# Reshaping a nanobody against a DUF3006 domain-containing protein

The surface covered by this nanobody, on a DUF3006 domain-containing protein, is built mostly from strands and nearby loops, with acidic side chains lying among valines and leucines.

Target sequence: MVSDGTYTAVVDRFEGELAVLLLEADGETVDELVLDGEELPEAGRHVDAVLTVTLVDGETQEFAYEVDQTETRSERAQRRFDSLSQRLPTDEDGSDST

Starting nanobody: QVQLVESGGGLVQAGGSLRLSCAASGFTSSIKTMGWYRQAPGKEREFVAAIIVPGGLTYYADSVKGRFTISRDNAKNTVYLQMNSLKPEDTAVYYCAVSGGTVIRLPEFYKYWGQGTQVTVSS

In silico complex, binder last:
């Protein structure tokens, strides 16, 4: 069921100036969302970018690039890598600006 | 008073053509997506086609791709569905719907719906 609220959207592809995003609810794709690529935050203007979409009164309102969700998944992968490696690598802050 | 008025339905022989129109009026905010759905007796309402107002991108259900064409007249807030090579399976009530957002297929995101126009395709 899709109603007022916040949803995850993932950039699937670009068709000219338009971005096509996959709208997700509960981890499942439920629809597509099409908008001008310029409406996306600059950091989210690439395939596989994860964004939050806010729907109010049945209409799309805002988009936000989800840095924390991306960073949480990246941190988990780094911990698994570190536990398998010979030495703990030195992490560099802000190298990918997430 | 938001109103959607469909027209152009009727009875046609298989292989024939019909053109549906939907005029939208009474809107105070921008329409961003206009679409067509259909419902046959005993079946759920299904997506047929949509056009995205910004950029003019169009989408079609696989079952109508290549036979149906959606188009739009921006000056009149009117959307058209040209239906060619009609088959008995296309028999249904056709509904026009509009949204202020750009979600394509889920009917829950279409806030306004027309009353429907009957299309009957006979052999």
């Amino acid at each position: 069921m899709v109603s007022d609220g916040t949803y995850t959207a993932v950039v699937d592809r670009f068709e000219g100036e338009l971005a096509v995003l996959l709208l997700e609810a509960d981890g499942e794709t439920v629809d597509e969302l099409v908008l001008d690529g310029e409406e996306l935050p600059e950091a989210g203007r690439h395939v596989d970018a994860v964004l939050t979409v806010t729907l109010v009164d049945g209409e799309t309102q805002e988009f936000a690039y989800e840095v924390d969700q991306t960073e949480t998944r990246s941190e988990r992968a780094q911990r698994r890598f570190d536990s398998l490696s010979q030495r703990l690598p030195t992490d560099e802050d802000g190298s990918d600006s997430t | 008073q938001v109103q959607l008025v469909e027209s152009g339905g009727g009875l046609v022989q298989a292989g024939g053509s019909l053109r549906l129109s939907c005029a939208a009026s009474g809107f105070t905010s921008s329409i961003k997506t206009m679409g067509w759905y259909r419902q046959a007796p005993g079946k759920e309402r299904e997506f047929v086609a949509a056009i995205i107002v910004p950029g003019g991108l169009t989408y079609y259900a696989d079952s109508v791709k290549g036979r149906f064409t959606i188009s739009r007249d921006n000056a009149k807030n009117t959307v058209y569905l040209q239906m060619n090579s009609l088959k008995p399976e296309d028999t249904a009530v056709y509904y026009c719907a509009v949204s202020g957002g750009t979600v394509i297929r889920l009917p829950e995101f279409y806030k306004y719906w027309g009353q429907g126009t009957q299309v009957t395709v006979s052999s």

In the starting model, the binder's CDR3 loop made backbone hydrogen bonds with target E32 and V34, while CDR2 covered target L18 and V34. Every structure and effect here was predicted, and nothing was measured. Each variant was made from the best design so far, called the parent sequence, and all mutations were in the binder.

## T102->M and F109->I

This pair was predicted to be unfavorable for binding. Binder T102 had hydrogen-bonded to the backbone of target V34, and binder F109 had rested against target L23 and L55. The variant could not be placed reliably, so neither mutation could be singled out.

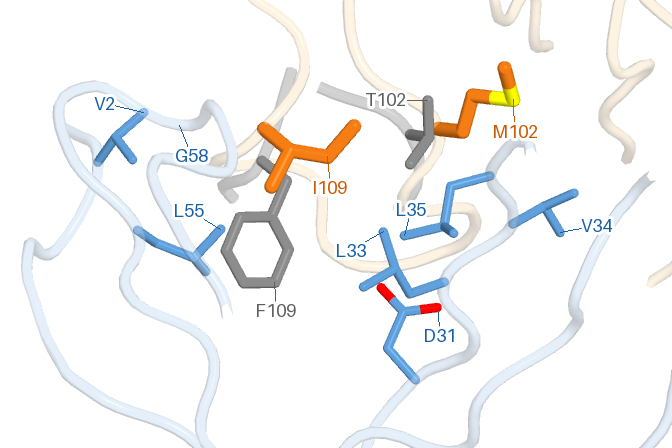
T102->M and F109->I are shown with old side chains in gray, new ones in orange, and target residues including V34 and L55 in blue. Dashes in these pictures mark polar contacts in a single prediction; only those that persist from model to model count as bonds in the text.

## I52->L and L106->I

For the I52->L, L106->I variant, modelled binding improved. Binder L52 still touched target V34. Binder I106 kept the backbone hydrogen bond to target D31 but traded target V30 for V2, and binder F109 gained contact with target D57. Both swaps changed branching while preserving hydrophobicity, suggesting a better fit of shape. Both were carried forward.

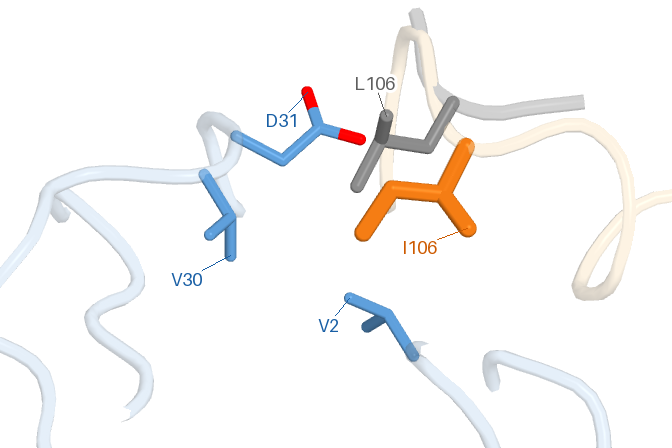
L106->I is shown with target V2, V30 and D31.

## V103->K, I106->L and F109->I

The predicted affinity of this variant came out far behind that of the parent sequence, and its placement was uncertain. Binder V103 and F109 had both contacted target L55, with V103 also reaching target L23, while binder I106 had touched target V2. A charged lysine among those leucines was plausibly costly, although it was not tested alone.

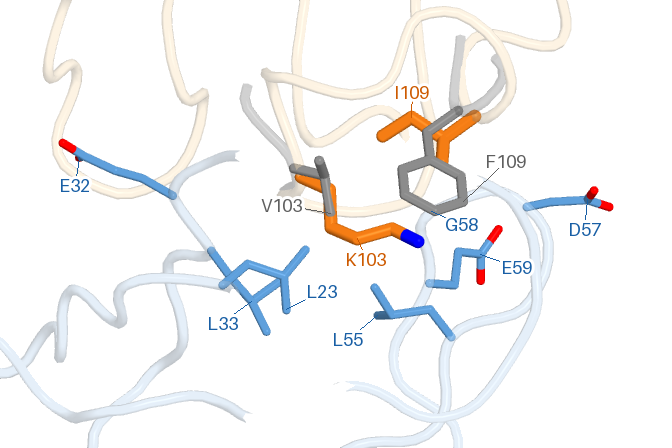
V103->K and F109->I are laid onto the parent's pose, near target L23, L33 and L55.

## G101->V and I104->V

When these mutations entered the parent sequence, computed binding declined. Binder G101 had only grazed target G58 and E59, whereas binder I104 had paired its backbone with target E32. No dependable complex emerged, so the contacts left the decline unexplained.

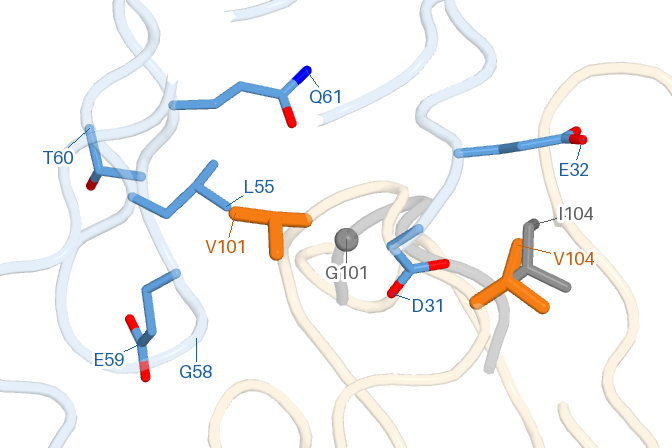
G101->V and I104->V are shown with target E32, L55 and E59.

## Y59->F, G100->R and E108->Y

Against the parent sequence, this trio won on predicted binding and was kept. Binder F59 gave up the tyrosine's hydrogen bond to target E32 but lay against both E32 and V34. Binder R100, like the glycine, scarcely reached target E59. Binder Y108 settled against target S3, while binder F109 lost target Y7. Removing an acid and adding a base may have suited this acidic surface.

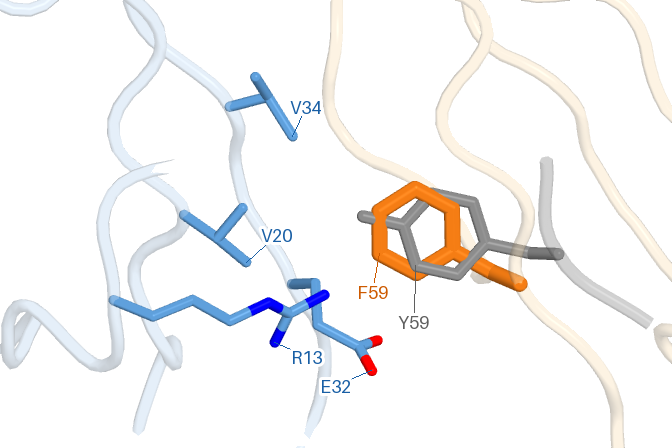
Y59->F is shown with target R13, V20, E32 and V34.

## F59->Q, R105->K and F109->I

Of the parent sequence and this variant, the better predicted binder was the parent, by a wide margin. Binder F59 had covered target E32 and V34, binder R105 had formed a salt bridge with target E32, and binder F109 had touched target S3, L55 and G58. Lysine preserved the charge, but two aromatic rings and arginine's broad hydrogen-bonding group were gone. Without a trustworthy model of the complex, any of these remained suspect.

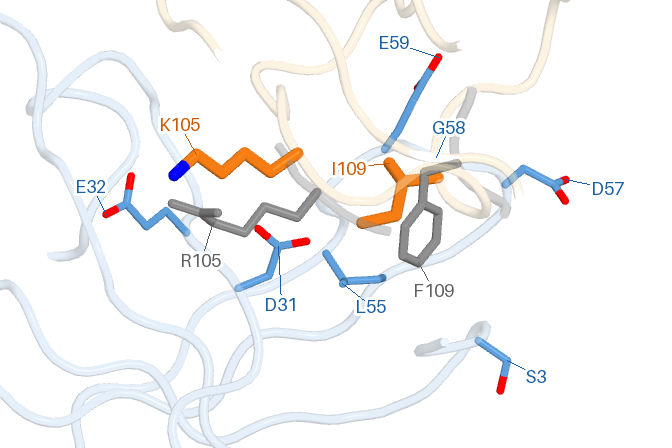
F109->I and R105->K are shown with target S3, D31, E32 and L55.

## L57->N, I104->D and R105->H

This combination was computed to be strongly unfavorable for binding, and it yielded no clear binding arrangement. Binder L57 had touched target E15, and binder I104 and R105 had lain along target D31 and E32. Adding a carboxylate beside those acids while removing a positive charge probably caused repulsion.

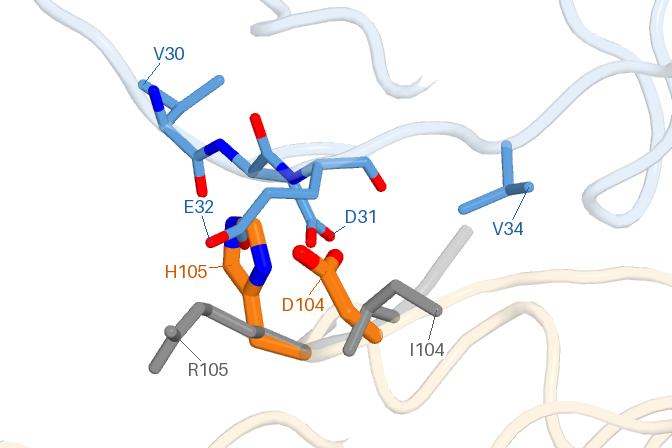
I104->D and R105->H are overlaid on the parent's pose, beside target D31, E32 and V34.

## L57->F and T102->D

For this variant, predicted binding deteriorated sharply. Binder F57 added contact with target L18, and binder D102 kept its backbone pairing with target V34 while gaining hydrogen bonds to target G58 and T60. However, the threonine's packing against target V34 disappeared, and binder F109 lost target L55. Extra hydrogen bonds may not have repaid lost packing and the cost of partly burying a charge.

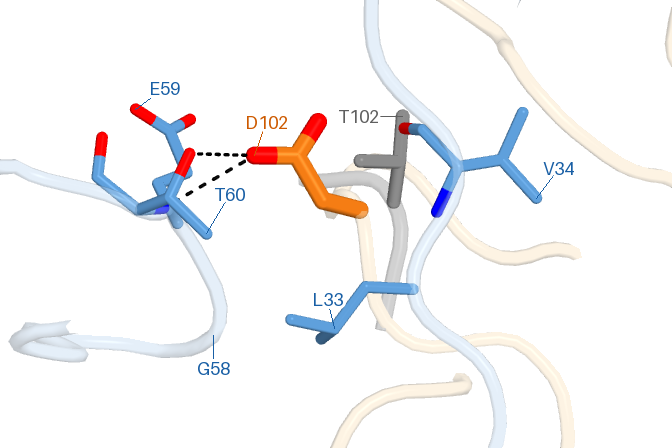
T102->D is shown with target V34, G58 and T60.

## P54->T and G101->V

The modelled affinity of this variant came out ahead, making it the new parent sequence. Binder position 54 remained at the fringe of target L18. Binder V101, however, nestled against target L55, E59, T60 and Q61, apparently filling space that glycine had left empty. Binder R100 gained contact with target E59, and binder T102 exchanged its backbone pairing with target V34 for hydrogen bonds to target Q61. G101->V had earlier lost alongside I104->V, so its sequence context probably mattered.

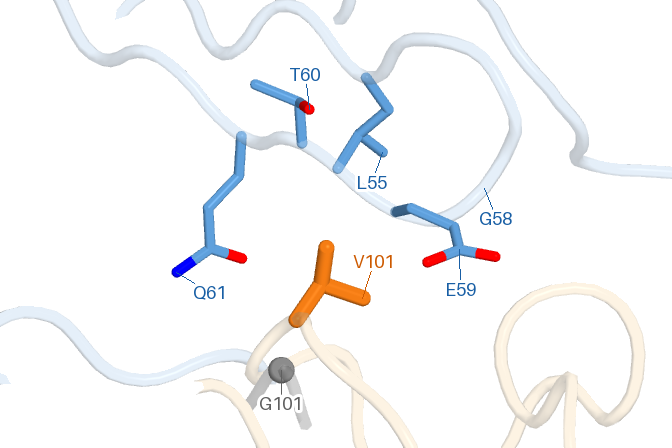
G101->V is shown with target L55, E59, T60 and Q61.

## I104->L and F109->L

When this pair was introduced, predicted binding fell steeply, and the binder's position became uncertain. Binder I104 had sat against target E32, and binder F109 had spanned target V2, S3, L55 and G58. Leucine lacks both the strand-favoring beta branch of isoleucine and the broad ring of phenylalanine, so hydrophobicity alone was apparently insufficient.

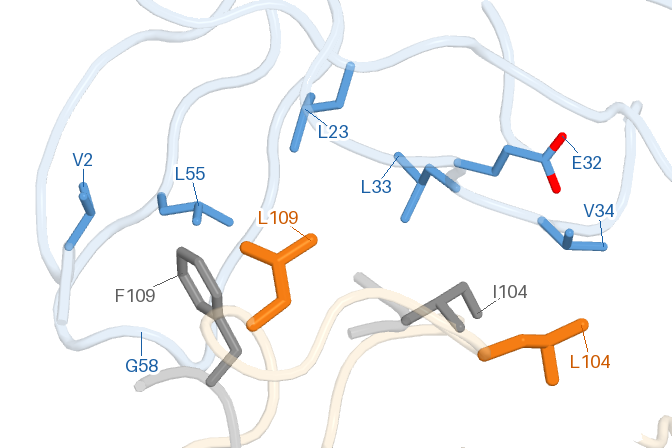
F109->L and I104->L are shown with target V2, E32, V34 and L55.

## I104->F and Y112->H

Against the parent sequence, these mutations lost heavily on computed binding. Binder F104 touched target E32 and V34 but no longer paired its backbone with E32. Binder H112 lost the tyrosine's marginal contact with target E59. Binder V101 also left target T60 and Q61, while binder T102 regained backbone pairing with target V34, suggesting that the loop had shifted.

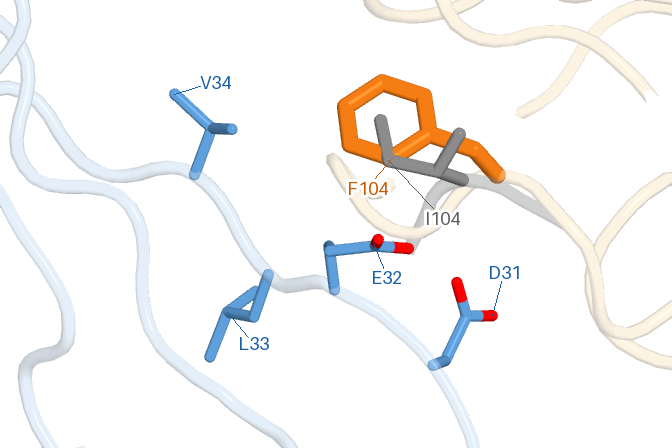
I104->F is shown with target D31, E32, L33 and V34.

## L52->V, K111->E and Y112->N

Between this variant and the parent sequence, the parent was expected to bind far better. Binder V52 still touched target V34, but neither binder E111 nor N112 made a steady contact. Binder K111 had lain against target G58 and E59, so reversing its charge plausibly repelled this acidic patch. Binder V101 again withdrew from target T60 and Q61.

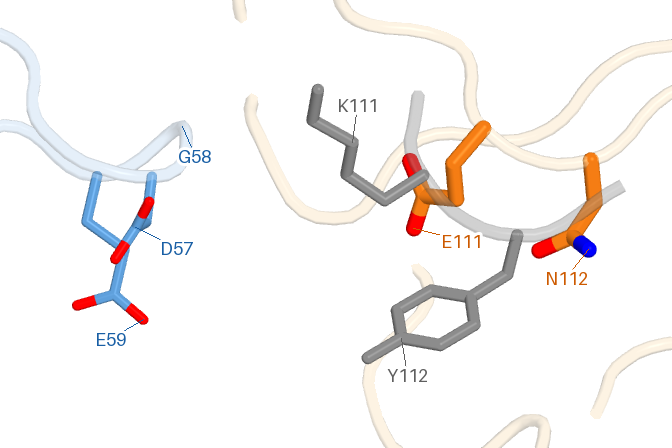
K111->E and Y112->N are shown with target D57, G58 and E59.

## L57->F, T102->S and K111->S

This set was predicted to be highly unfavorable for binding. Binder S102 hydrogen-bonded to target V34 and Q61, but its packing moved from those residues to target L33 and L35. Binder F57 only brushed target E15, binder S111 hardly reached target D57 through E59, and binder V103 lost target L55. Several loosened contacts and the missing positive charge may have added up.

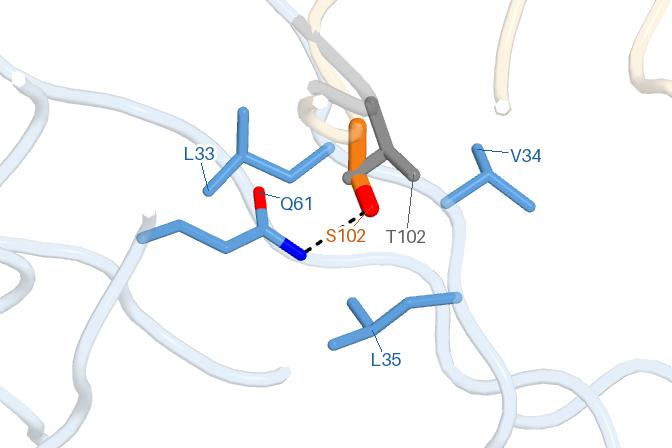
T102->S is shown with target L33, V34, L35 and Q61.

## T33->I, L52->N and I104->V

For this variant, computed binding improved, and all three mutations were retained. Binder I33 reached target V34, where threonine had made no steady contact, and binder N52 touched target L18 as well as V34. Binder V104 lost a hydrogen bond to target D31 but kept its backbone pairing with target E32 and lay against E32, L33 and V34.

Elsewhere, binder K32 gained a salt bridge with target E39, and binder T102 recovered backbone pairing with target V34 in place of another hydrogen bond there. Binder R100 lost its packing against target E59. A closer fit around target V34 could explain the gain.

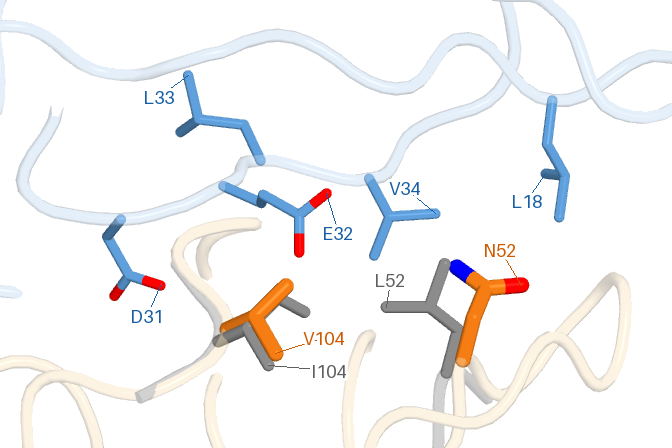
I104->V and L52->N are shown with target L18, E32, L33 and V34.

## T102->I, R105->D and K111->Y

Set against the parent sequence, this variant came out far behind in predicted affinity, with no reliable bound structure. Binder T102 had hydrogen-bonded to target Q61, binder R105 had formed salt bridges with target D31 and E32, and binder K111 had contacted target G58 and E59. Removing a hydroxyl and two positive charges while adding an acid probably spoiled that polar match.

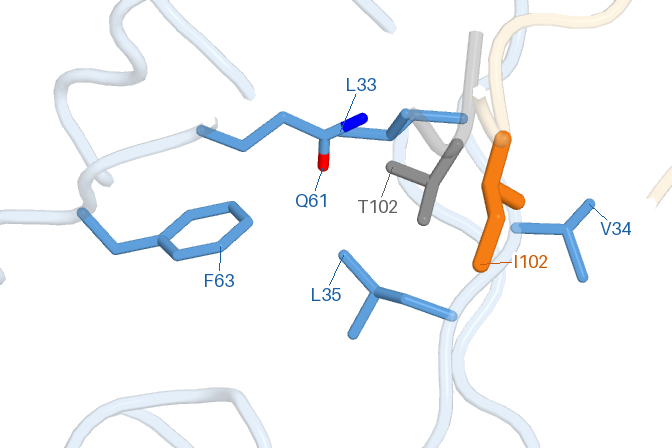
T102->I is shown with target V34, L35, Q61 and F63.

## V104->L, I106->L and F109->Y

With these mutations in the parent sequence, modelled binding declined greatly. Binder L104 lost target L33, binder L106 kept the isoleucine's contacts, and binder Y109 hydrogen-bonded to the backbone of target S3. Binder N52 gained a hydrogen bond to target V34, but binder I33, F59 and K111 lost contact with target V34, E32 and E59, respectively. These scattered changes only partly explained so large a drop.

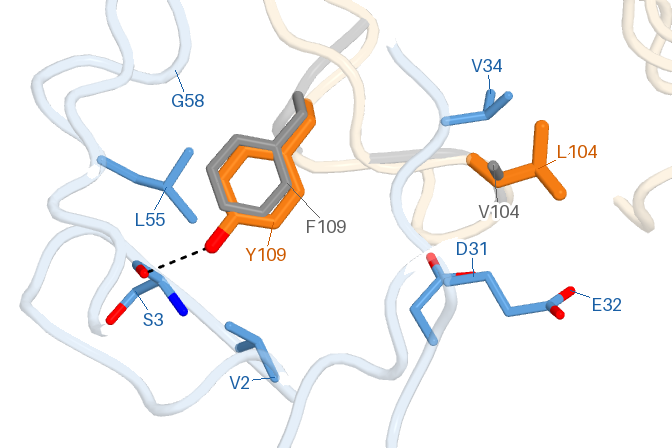
F109->Y and V104->L are shown with target S3, E32, V34 and L55.

## The resulting design and the target's preferences

The best design was the parent sequence established by T33->I, L52->N and I104->V. It also carried P54->T, Y59->F, G100->R, G101->V, L106->I and E108->Y. It was predicted to bind far better than the starting nanobody, with a confidently modelled interface.

Final nanobody: QVQLVESGGGLVQAGGSLRLSCAASGFTSSIKIMGWYRQAPGKEREFVAAINVTGGLTFYADSVKGRFTISRDNAKNTVYLQMNSLKPEDTAVYYCAVSRVTVVRIPYFYKYWGQGTQVTVSS

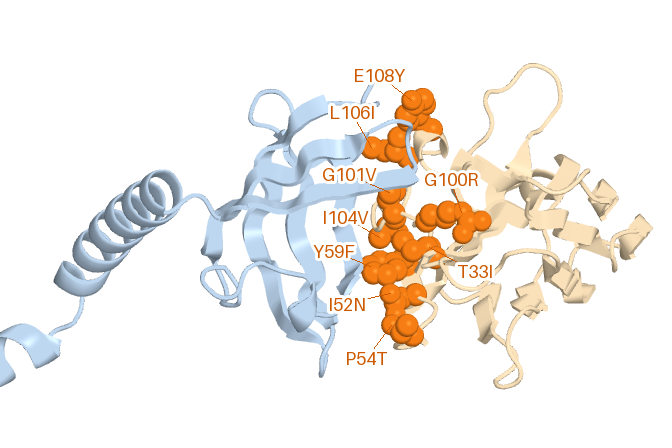
The final complex is shown with the target in pale blue, the binder in pale orange, and side chains that differ from the start as orange spheres.

The predictions favored a CDR3 that paired its backbone with target E32 and V34, using compact, beta-branched residues at binder positions 101 to 104. Binder V101 and V103 supplied nonpolar contact around target L55, T102 offered a hydroxyl near target Q61, and position 104 suited valine or isoleucine. Binder I106 and F109 covered the target's N-terminal region, while binder I33, N52 and F59 surrounded target V34. The favored design also set positive side chains, binder K32, R100, R105 and K111, opposite target acids.

The predictions argued against acids at binder positions 102, 104, 105 and 111, lysine at 103, leucine or phenylalanine at 104, and the replacements tried for T102 and F109. Because every variant combined mutations, these preferences for individual positions remain inferences.